The target is a DUF1797 family protein from Streptococcaceae.

Target sequence: MKSHLLAIMNRLNRLVEGGDPKETYNFEREGEVMLTVSYSPEDEAFALRYPKQKDASLFDDIDLVAIEIYDMIY

Starting nanobody, numbered sequentially along the chain: QVQLQESGGGLVQAGGSLRLSCKASGISIRYLDLTWYRQAPGKERELVALIDPDGVIITVDSVKGRFTISRDNVQNTVYLEMNNLKPEDTAVYYCNAVDVLLGLTYWGQGTQVTVSS

A model of the two together, with the target as the first chain:
């Protein structure tokens, strides 16, 4: 048995606990980067970068980030 | 008894390639998140690549395009193909498996990768 949302939350929490705003997770499906995620401790927010977008979108709600990753990837 | 056993490490010249393997025993990897971490001397352990049960992959920027993680659920093995190796890739590489639902985590003992300039 598996849970995509639990797995996503674990990955997001790892970024928060790591505390390095330069640590970037590239979420890939079928060889393509679908979403790039990092966490800024200074802003207390996640930065999500979508394909073909120059600027990151900032989210300060980990639940919303997890839902967005789920929708983009699964 | 659950065990993860890494192999495939060694000394390689910059620009070279290595393939790491991690064989699991005592547990099926089918529903596990599988991750390669690395730790260089004096640095904290860092995630390198992850593959989930559905084949979704996470990579970090420093290895994107150079390292490929894969899983073979029949052989109960996870792999890391490392290409275009650089001296900064020198580290002990650890295999990690997580049962997300049960909150269980397993670690291998690590394999040394040394990239000479």

All structures and binding effects described here come from computation, not measurement.

Trial 1 makes the change L101W in the binder's CDR3, and it is predicted to be neutral. Leu101 rests against the target's Met1, and the larger tryptophan reaches Leu6 as well. The extra hydrophobic contact brings no clear gain, so the starting design remains the template, the design on which new changes are made.

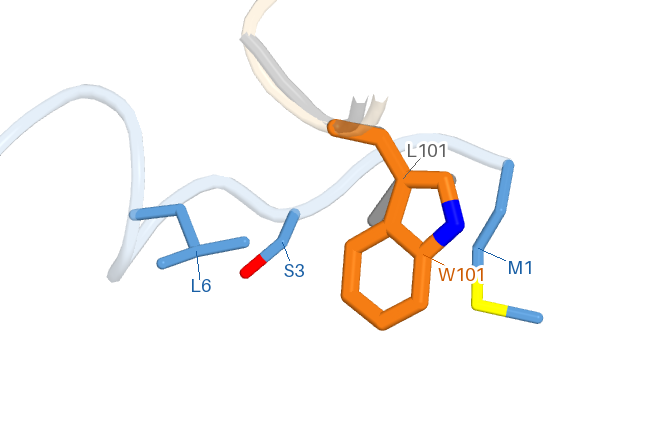
L101W with target Met1, Ser3 and Leu6, showing the old side chain in gray, the new one in orange and target residues in blue. The close-ups each come from a single predicted structure, whose polar contacts are dashed; some don't hold up in repeat predictions, and the text doesn't count them.

Trial 2, Y31K/T59S/V100L/L101I, is predicted to be very harmful. The variant cannot be placed reliably on the target. In the template, CDR2's Thr59 pairs its backbone with target Asn26 and hydrogen-bonds to Glu28. CDR3's Val100 and Leu101 cover target Leu6, Ala7 and Met1, while CDR1's Tyr31 only grazes Met1. With several contacts altered together, no single change can be blamed.

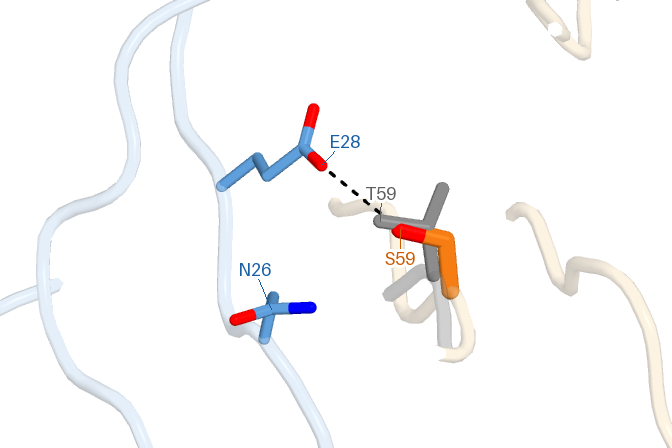
T59S beside the target's Asn26 and Glu28.

Trial 3 introduces D52T in CDR2, and predicted binding is sharply reduced. Asp52 forms a salt bridge with Arg11, on a target helix, and a hydrogen bond with the target's terminal Tyr74. With threonine, no dependable complex emerges. A hydroxyl can hydrogen-bond but cannot balance arginine's charge, which suggests that the carboxylate is an anchor.

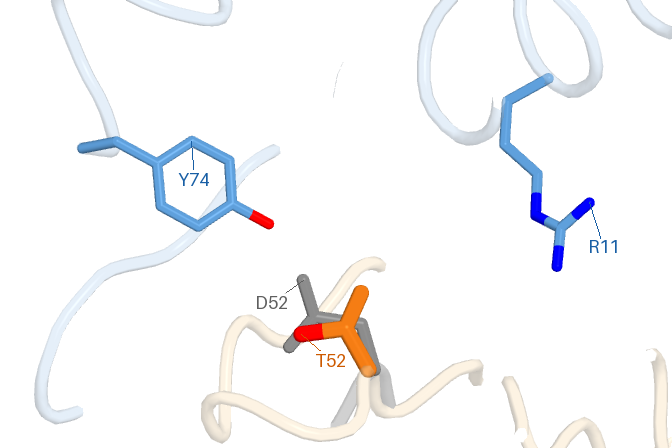
D52T with target Arg11 and Tyr74.

Trial 4, Y31D/I57V, is predicted to be beneficial and becomes the template. Asp31 in CDR1 gives up tyrosine's faint touch on target Met1 and finds no lasting partner. Val57 in CDR2 does what isoleucine did, pairing its backbone with Glu28 on a target strand and lying against that residue. These contacts do not explain the gain, and neither change can be credited alone.

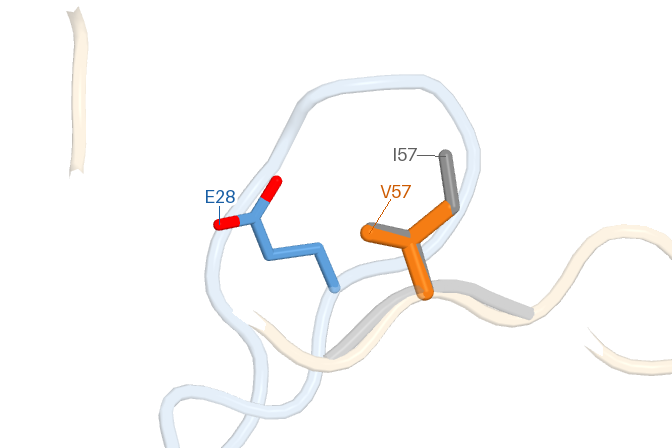
I57V next to the target's Glu28.

In trial 5, I58V is expected to hurt. Ile58 of CDR2 sits against target Arg11, Tyr25 and Phe27, where helix meets strand. Valine, shorter by a methyl group, keeps the aromatic contacts but loses Arg11. Binder Leu50 now leans on that arginine, and Asp52 loses its salt bridge to it. The cost may lie in this rearrangement around Arg11 more than in the missing methyl itself.

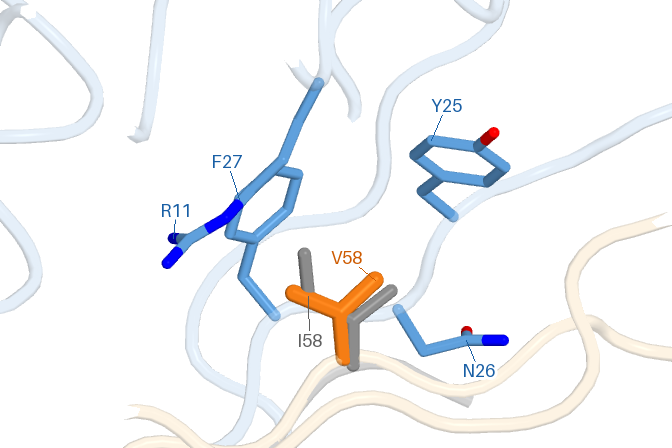
I58V among target Arg11, Tyr25, Asn26 and Phe27.

Trial 6 combines L50V/I58M/V100P/L101R and is predicted to be severely damaging. No trustworthy bound structure results. CDR2's Leu50 only skims target Arg11 and Arg14 in the template, but the other positions supply real nonpolar contacts. Methionine puts a flexible chain in place of branched Ile58, proline constrains CDR3, and arginine brings charge to the contact with target Met1. Any of these could contribute.

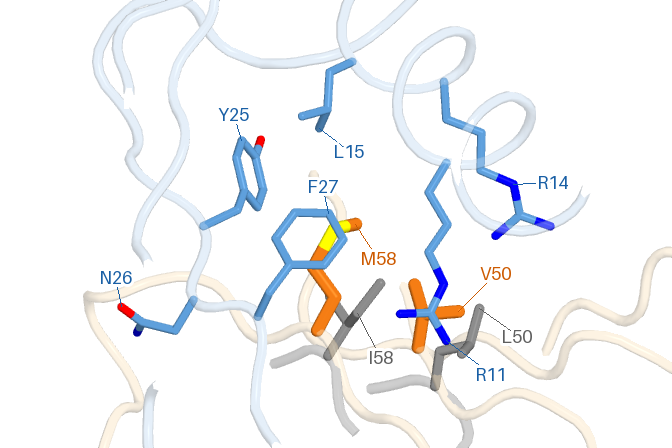
I58M and L50V near target Arg11, Arg14, Tyr25 and Phe27.

Trial 7 tests D54L in CDR2, which is predicted to be deleterious. Asp54 makes a salt bridge with target Lys2 and a hydrogen bond with His4. Leucine replaces these with nonpolar contacts to His4 and Tyr74, while binder Asp31 comes to rest against Lys2. The new packing apparently does not repay the lost polar interactions.

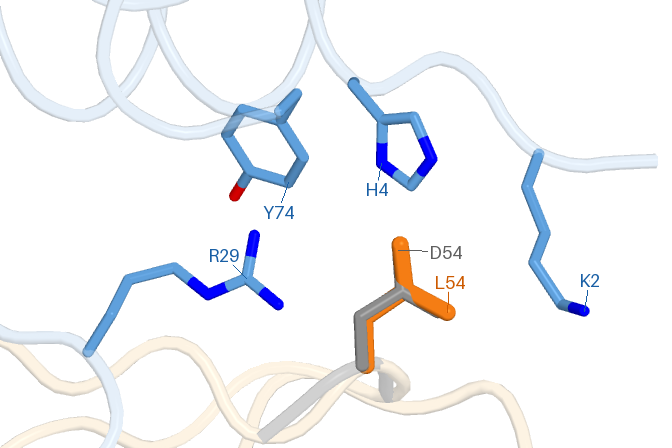
D54L with the target's Lys2, His4, Arg29 and Tyr74.

With V57N in trial 8, predicted binding is reduced. Asparagine keeps the backbone hydrogen bond to target Glu28 but loses valine's side-chain contact, and the bridge from binder Asp52 to target Arg11 also disappears. Valine and isoleucine both favor an extended backbone more than asparagine does, so they may hold this stretch of CDR2 in better shape.

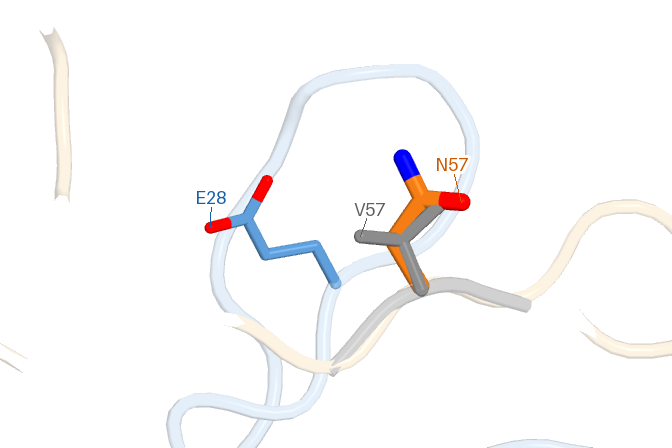
V57N beside target Glu28.

Trial 9, I58P, is predicted to be highly damaging. The model finds no convincing way to dock the variant. Proline cannot match isoleucine's reach toward target Arg11, Tyr25 and Phe27. It also sits between binder Val57 and Thr59, whose backbones both pair with the target strand, so its ring probably distorts that pairing.

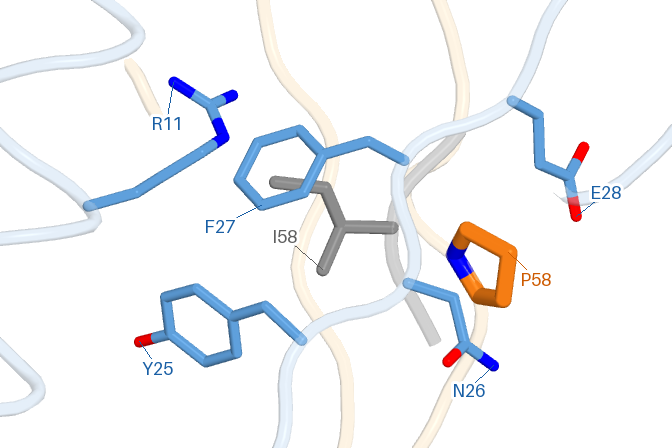
I58P facing target Arg11 and the stretch from Tyr25 to Glu28.

Trial 10 brings together D33G/L50M/V56I/L101P, which is expected to hurt badly. The variant has no reliable placement. Glycine removes the CDR1 carboxylate that bridges to target Arg11, a plausible cause. However, the set also enlarges CDR2's Val56 against target Ile73 and Tyr74, alters position 50 near the arginines and puts proline at the Met1 contact, so the cause stays open.

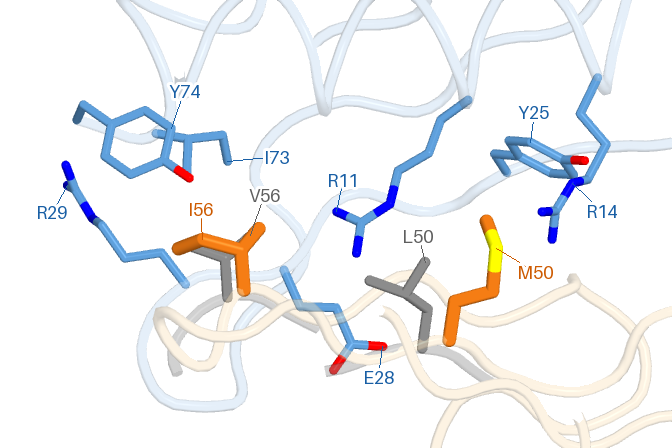
V56I and L50M with target residues including Arg11, Arg14, Ile73 and Tyr74.

Trial 11, D33E/I58V/V98L/L101W, is predicted to be advantageous and is carried forward as the template. The longer Glu33 bridges to both target Arg11 and Arg14, whereas aspartate reached only Arg11. In CDR3, Leu98 brushes target Asn10 and Arg14, where valine had no regular partner, and Trp101 lies against Met1 and Ser3. Val58 again cedes its Arg11 contact to Leu50, and binder framework residue Leu47 leaves target Tyr25.

Alone, I58V was predicted to hurt and L101W to be neutral, so the gain probably involves Glu33, Leu98 or the combination. Notably, Val58 comes this time without loss of the Asp52 salt bridge.

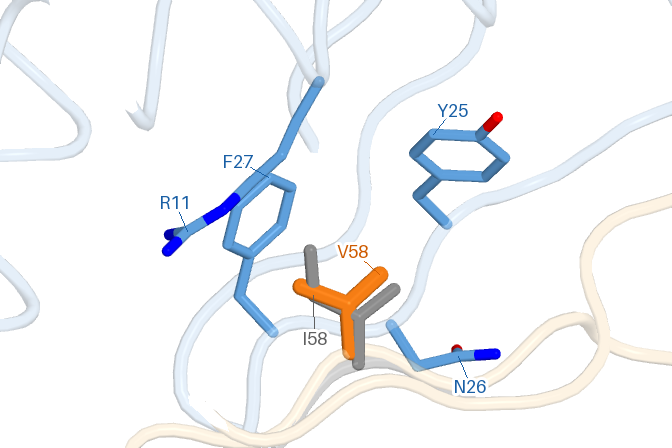
I58V with target Arg11, Tyr25, Asn26 and Phe27.

For trial 12, D54A/V56T/T59I/W101Y, predicted binding is greatly reduced. No credible complex is obtained. Alanine cannot keep Asp54's hydrogen bond to target His4, and isoleucine lacks the hydroxyl that Thr59 offers near Glu28. Threonine at 56 makes the contact with target Ile73 and Tyr74 more polar, and tyrosine at 101 offers Met1 a smaller ring. Their separate effects are unknown.

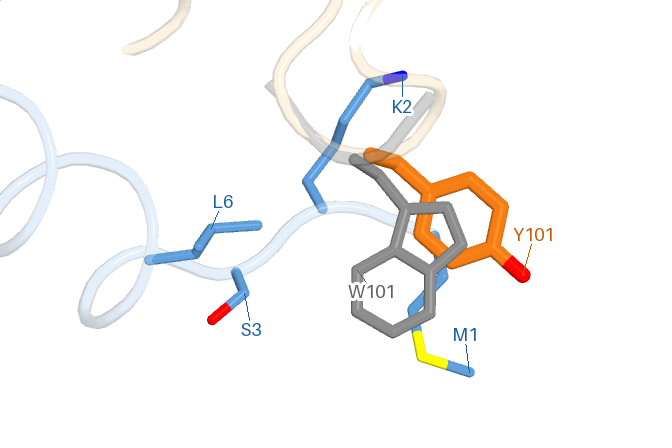
W101Y near the target's Met1, Lys2, Ser3 and Leu6.

Trial 13 makes the single change L50D in CDR2, which is predicted to be helpful and gives the new template. Leucine merely lay against target Arg11, whereas aspartate forms salt bridges with both Arg11 and Arg14. The binder's neighboring residues adjust: Glu33 and Tyr37 lose their bonds to Arg14, Val60 leaves Tyr25, Leu47 settles against Arg14 and Tyr25, and Asp52 fits closer to Arg11. A carboxylate well placed for both arginines seems worth more than the contacts it displaces.

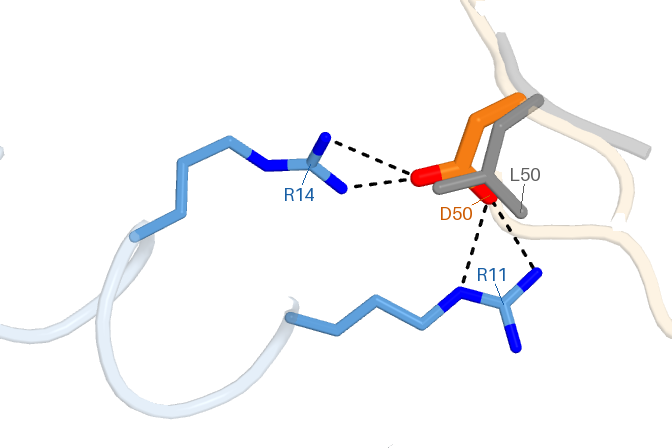
L50D with target Arg11 and Arg14.

Trial 14, D50N/T59P, is predicted to be strongly deleterious. The variant's position on the target is left uncertain. Asparagine keeps the shape of Asp50 but not the charge that pairs with target Arg11 and Arg14. Proline lacks both the backbone NH and the hydroxyl available to Thr59 at target Asn26 and Glu28. Either loss could matter, and this trial does not separate them.

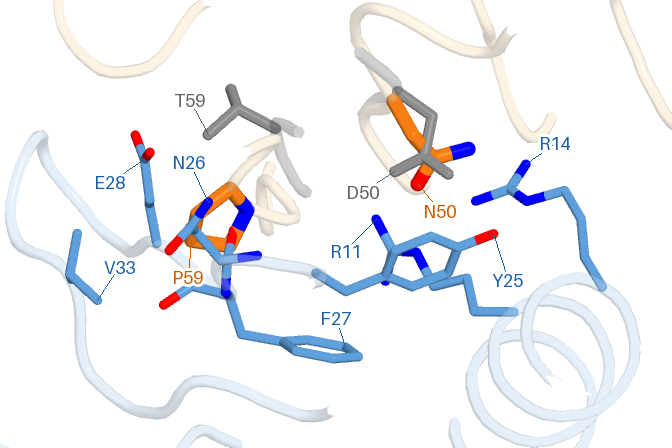
T59P and D50N, with the variant laid onto the earlier design's pose, near target Arg11, Arg14, Asn26 and Glu28.

In trial 15, D52W/V57T is predicted to be very harmful. Tryptophan finds nonpolar contacts with target Ala7, Ile8 and Phe27, but gives up Asp52's bonds to Arg11 and Tyr74. Thr57 keeps the backbone bond to target Glu28 and, like asparagine earlier, loses the side-chain contact. Binder Asp50 also loses its bridge to Arg14, and Asp31 replaces Asp54 as the partner of target Lys2. The bulky ring probably disturbs the charge network, though Thr57 may share the blame.

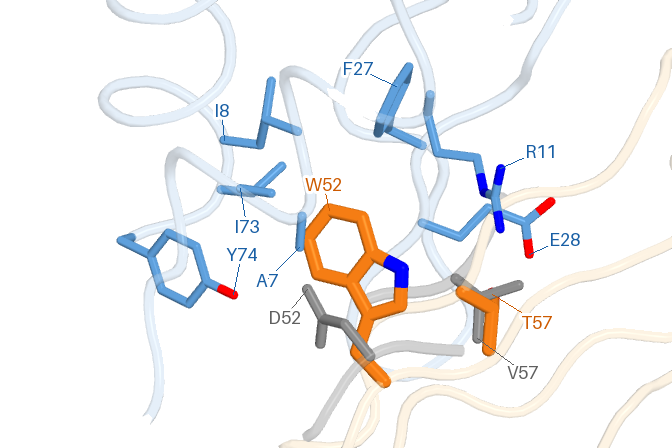
D52W and V57T with target Ala7, Ile8, Arg11, Phe27, Glu28 and Tyr74.

Trial 16 pairs E33K/D52E and is expected to hurt a great deal. The prediction yields no dependable arrangement of the two proteins. Glu33 only grazes target Ala7 and Arg11 in this template, but lysine would put a positive charge near the arginines. Glu52 keeps its charge, yet may be too long to meet Arg11 and Tyr74 as aspartate does. Both explanations remain possible.

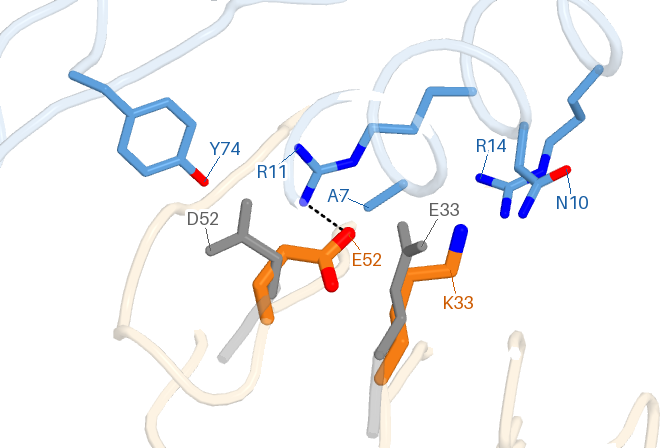
D52E and E33K near target Ala7, Asn10, Arg11, Arg14 and Tyr74.

Trial 17, D50K/D52N/P53E/T59I, all within CDR2, is predicted to be severely damaging. The binder adopts a different pose. Lys50 lies close to the like charge of target Arg14 while reaching Glu23, the Thr24 backbone and Tyr25. Asn52 hardly meets Arg11, which pairs instead with Glu53, at a position where proline had rested on target Lys2. Ile59 keeps none of threonine's contacts with Asn26 and Glu28. The new salt bridges apparently cannot replace the original ones together with the strand pairing.

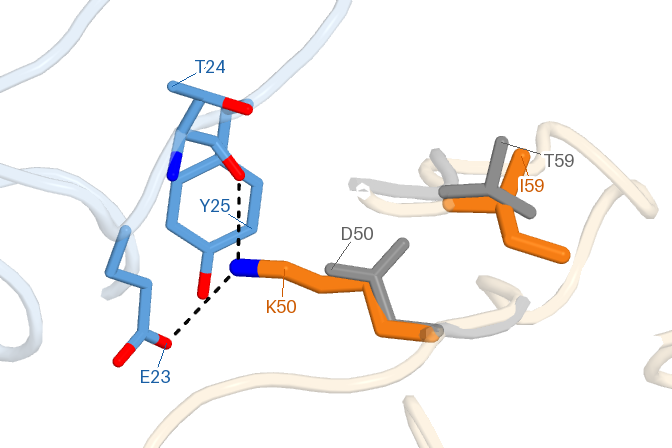
D50K and T59I, with the old binder laid onto the new pose, beside target Glu23, Thr24 and Tyr25.

Trial 18 makes G55S in CDR2, which is predicted to be harmless. Glycine and serine both have only a glancing contact with target Glu28, so the small side chain seems to add or disturb little. The template keeps Gly55.

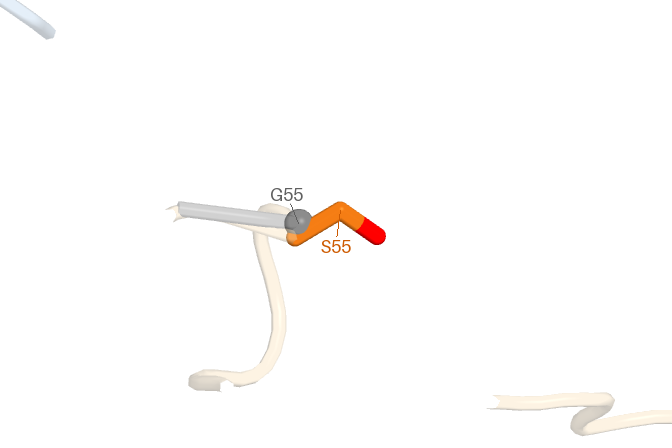
G55S, with no target residue close enough to be drawn.

The best design overall is that of trial 13, carrying Y31D/D33E/L50D/I57V/I58V/V98L/L101W. Its modelled interface is confident, and its predicted binding is much improved over the start.

Final sequence: QVQLQESGGGLVQAGGSLRLSCKASGISIRDLELTWYRQAPGKERELVADIDPDGVVVTVDSVKGRFTISRDNVQNTVYLEMNNLKPEDTAVYYCNALDVWLGLTYWGQGTQVTVSS

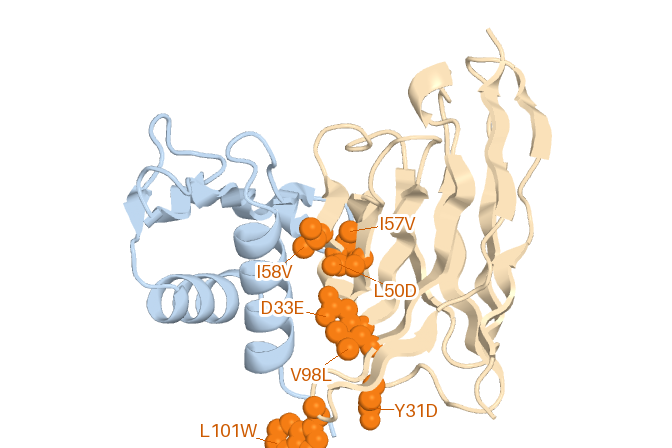
The whole final complex, with the target in pale blue, the binder in pale orange and the side chains that differ from the start as orange spheres.

The predictions favor a binder that meets this target's positive charges with short acidic side chains in CDR2. Asp50 pairs with target Arg11 and Arg14, Asp52 with Arg11 and Tyr74, and Asp54 with Lys2 and His4. Each is supported by a single-change comparison, and every variant that replaces Asp52 fares far worse.

They also favor an extended binder backbone at positions 57 to 59, paired with the target strand at Asn26 and Glu28. Branched hydrophobic side chains suit 57 and 58, the latter facing target Tyr25 and Phe27, although valine at 58 is favored only alongside other changes. Threonine is retained at 59, where replacements were tested only in combination. Around this core, binder Val56 covers target Ile73 and Tyr74, framework Leu47 meets Arg14 and Tyr25, and framework Asp61 and Lys64 hydrogen-bond to Asn26. CDR3's Val100 and Trp101 cover the target's N-terminal region, where leucine served about as well as tryptophan.

The predictions argue against proline in the pairing strand, polar side chains at 57 and trading the CDR2 carboxylates for hydrophobic contact. On the less direct evidence of combined changes, they also disfavor positive charge near the target's arginines.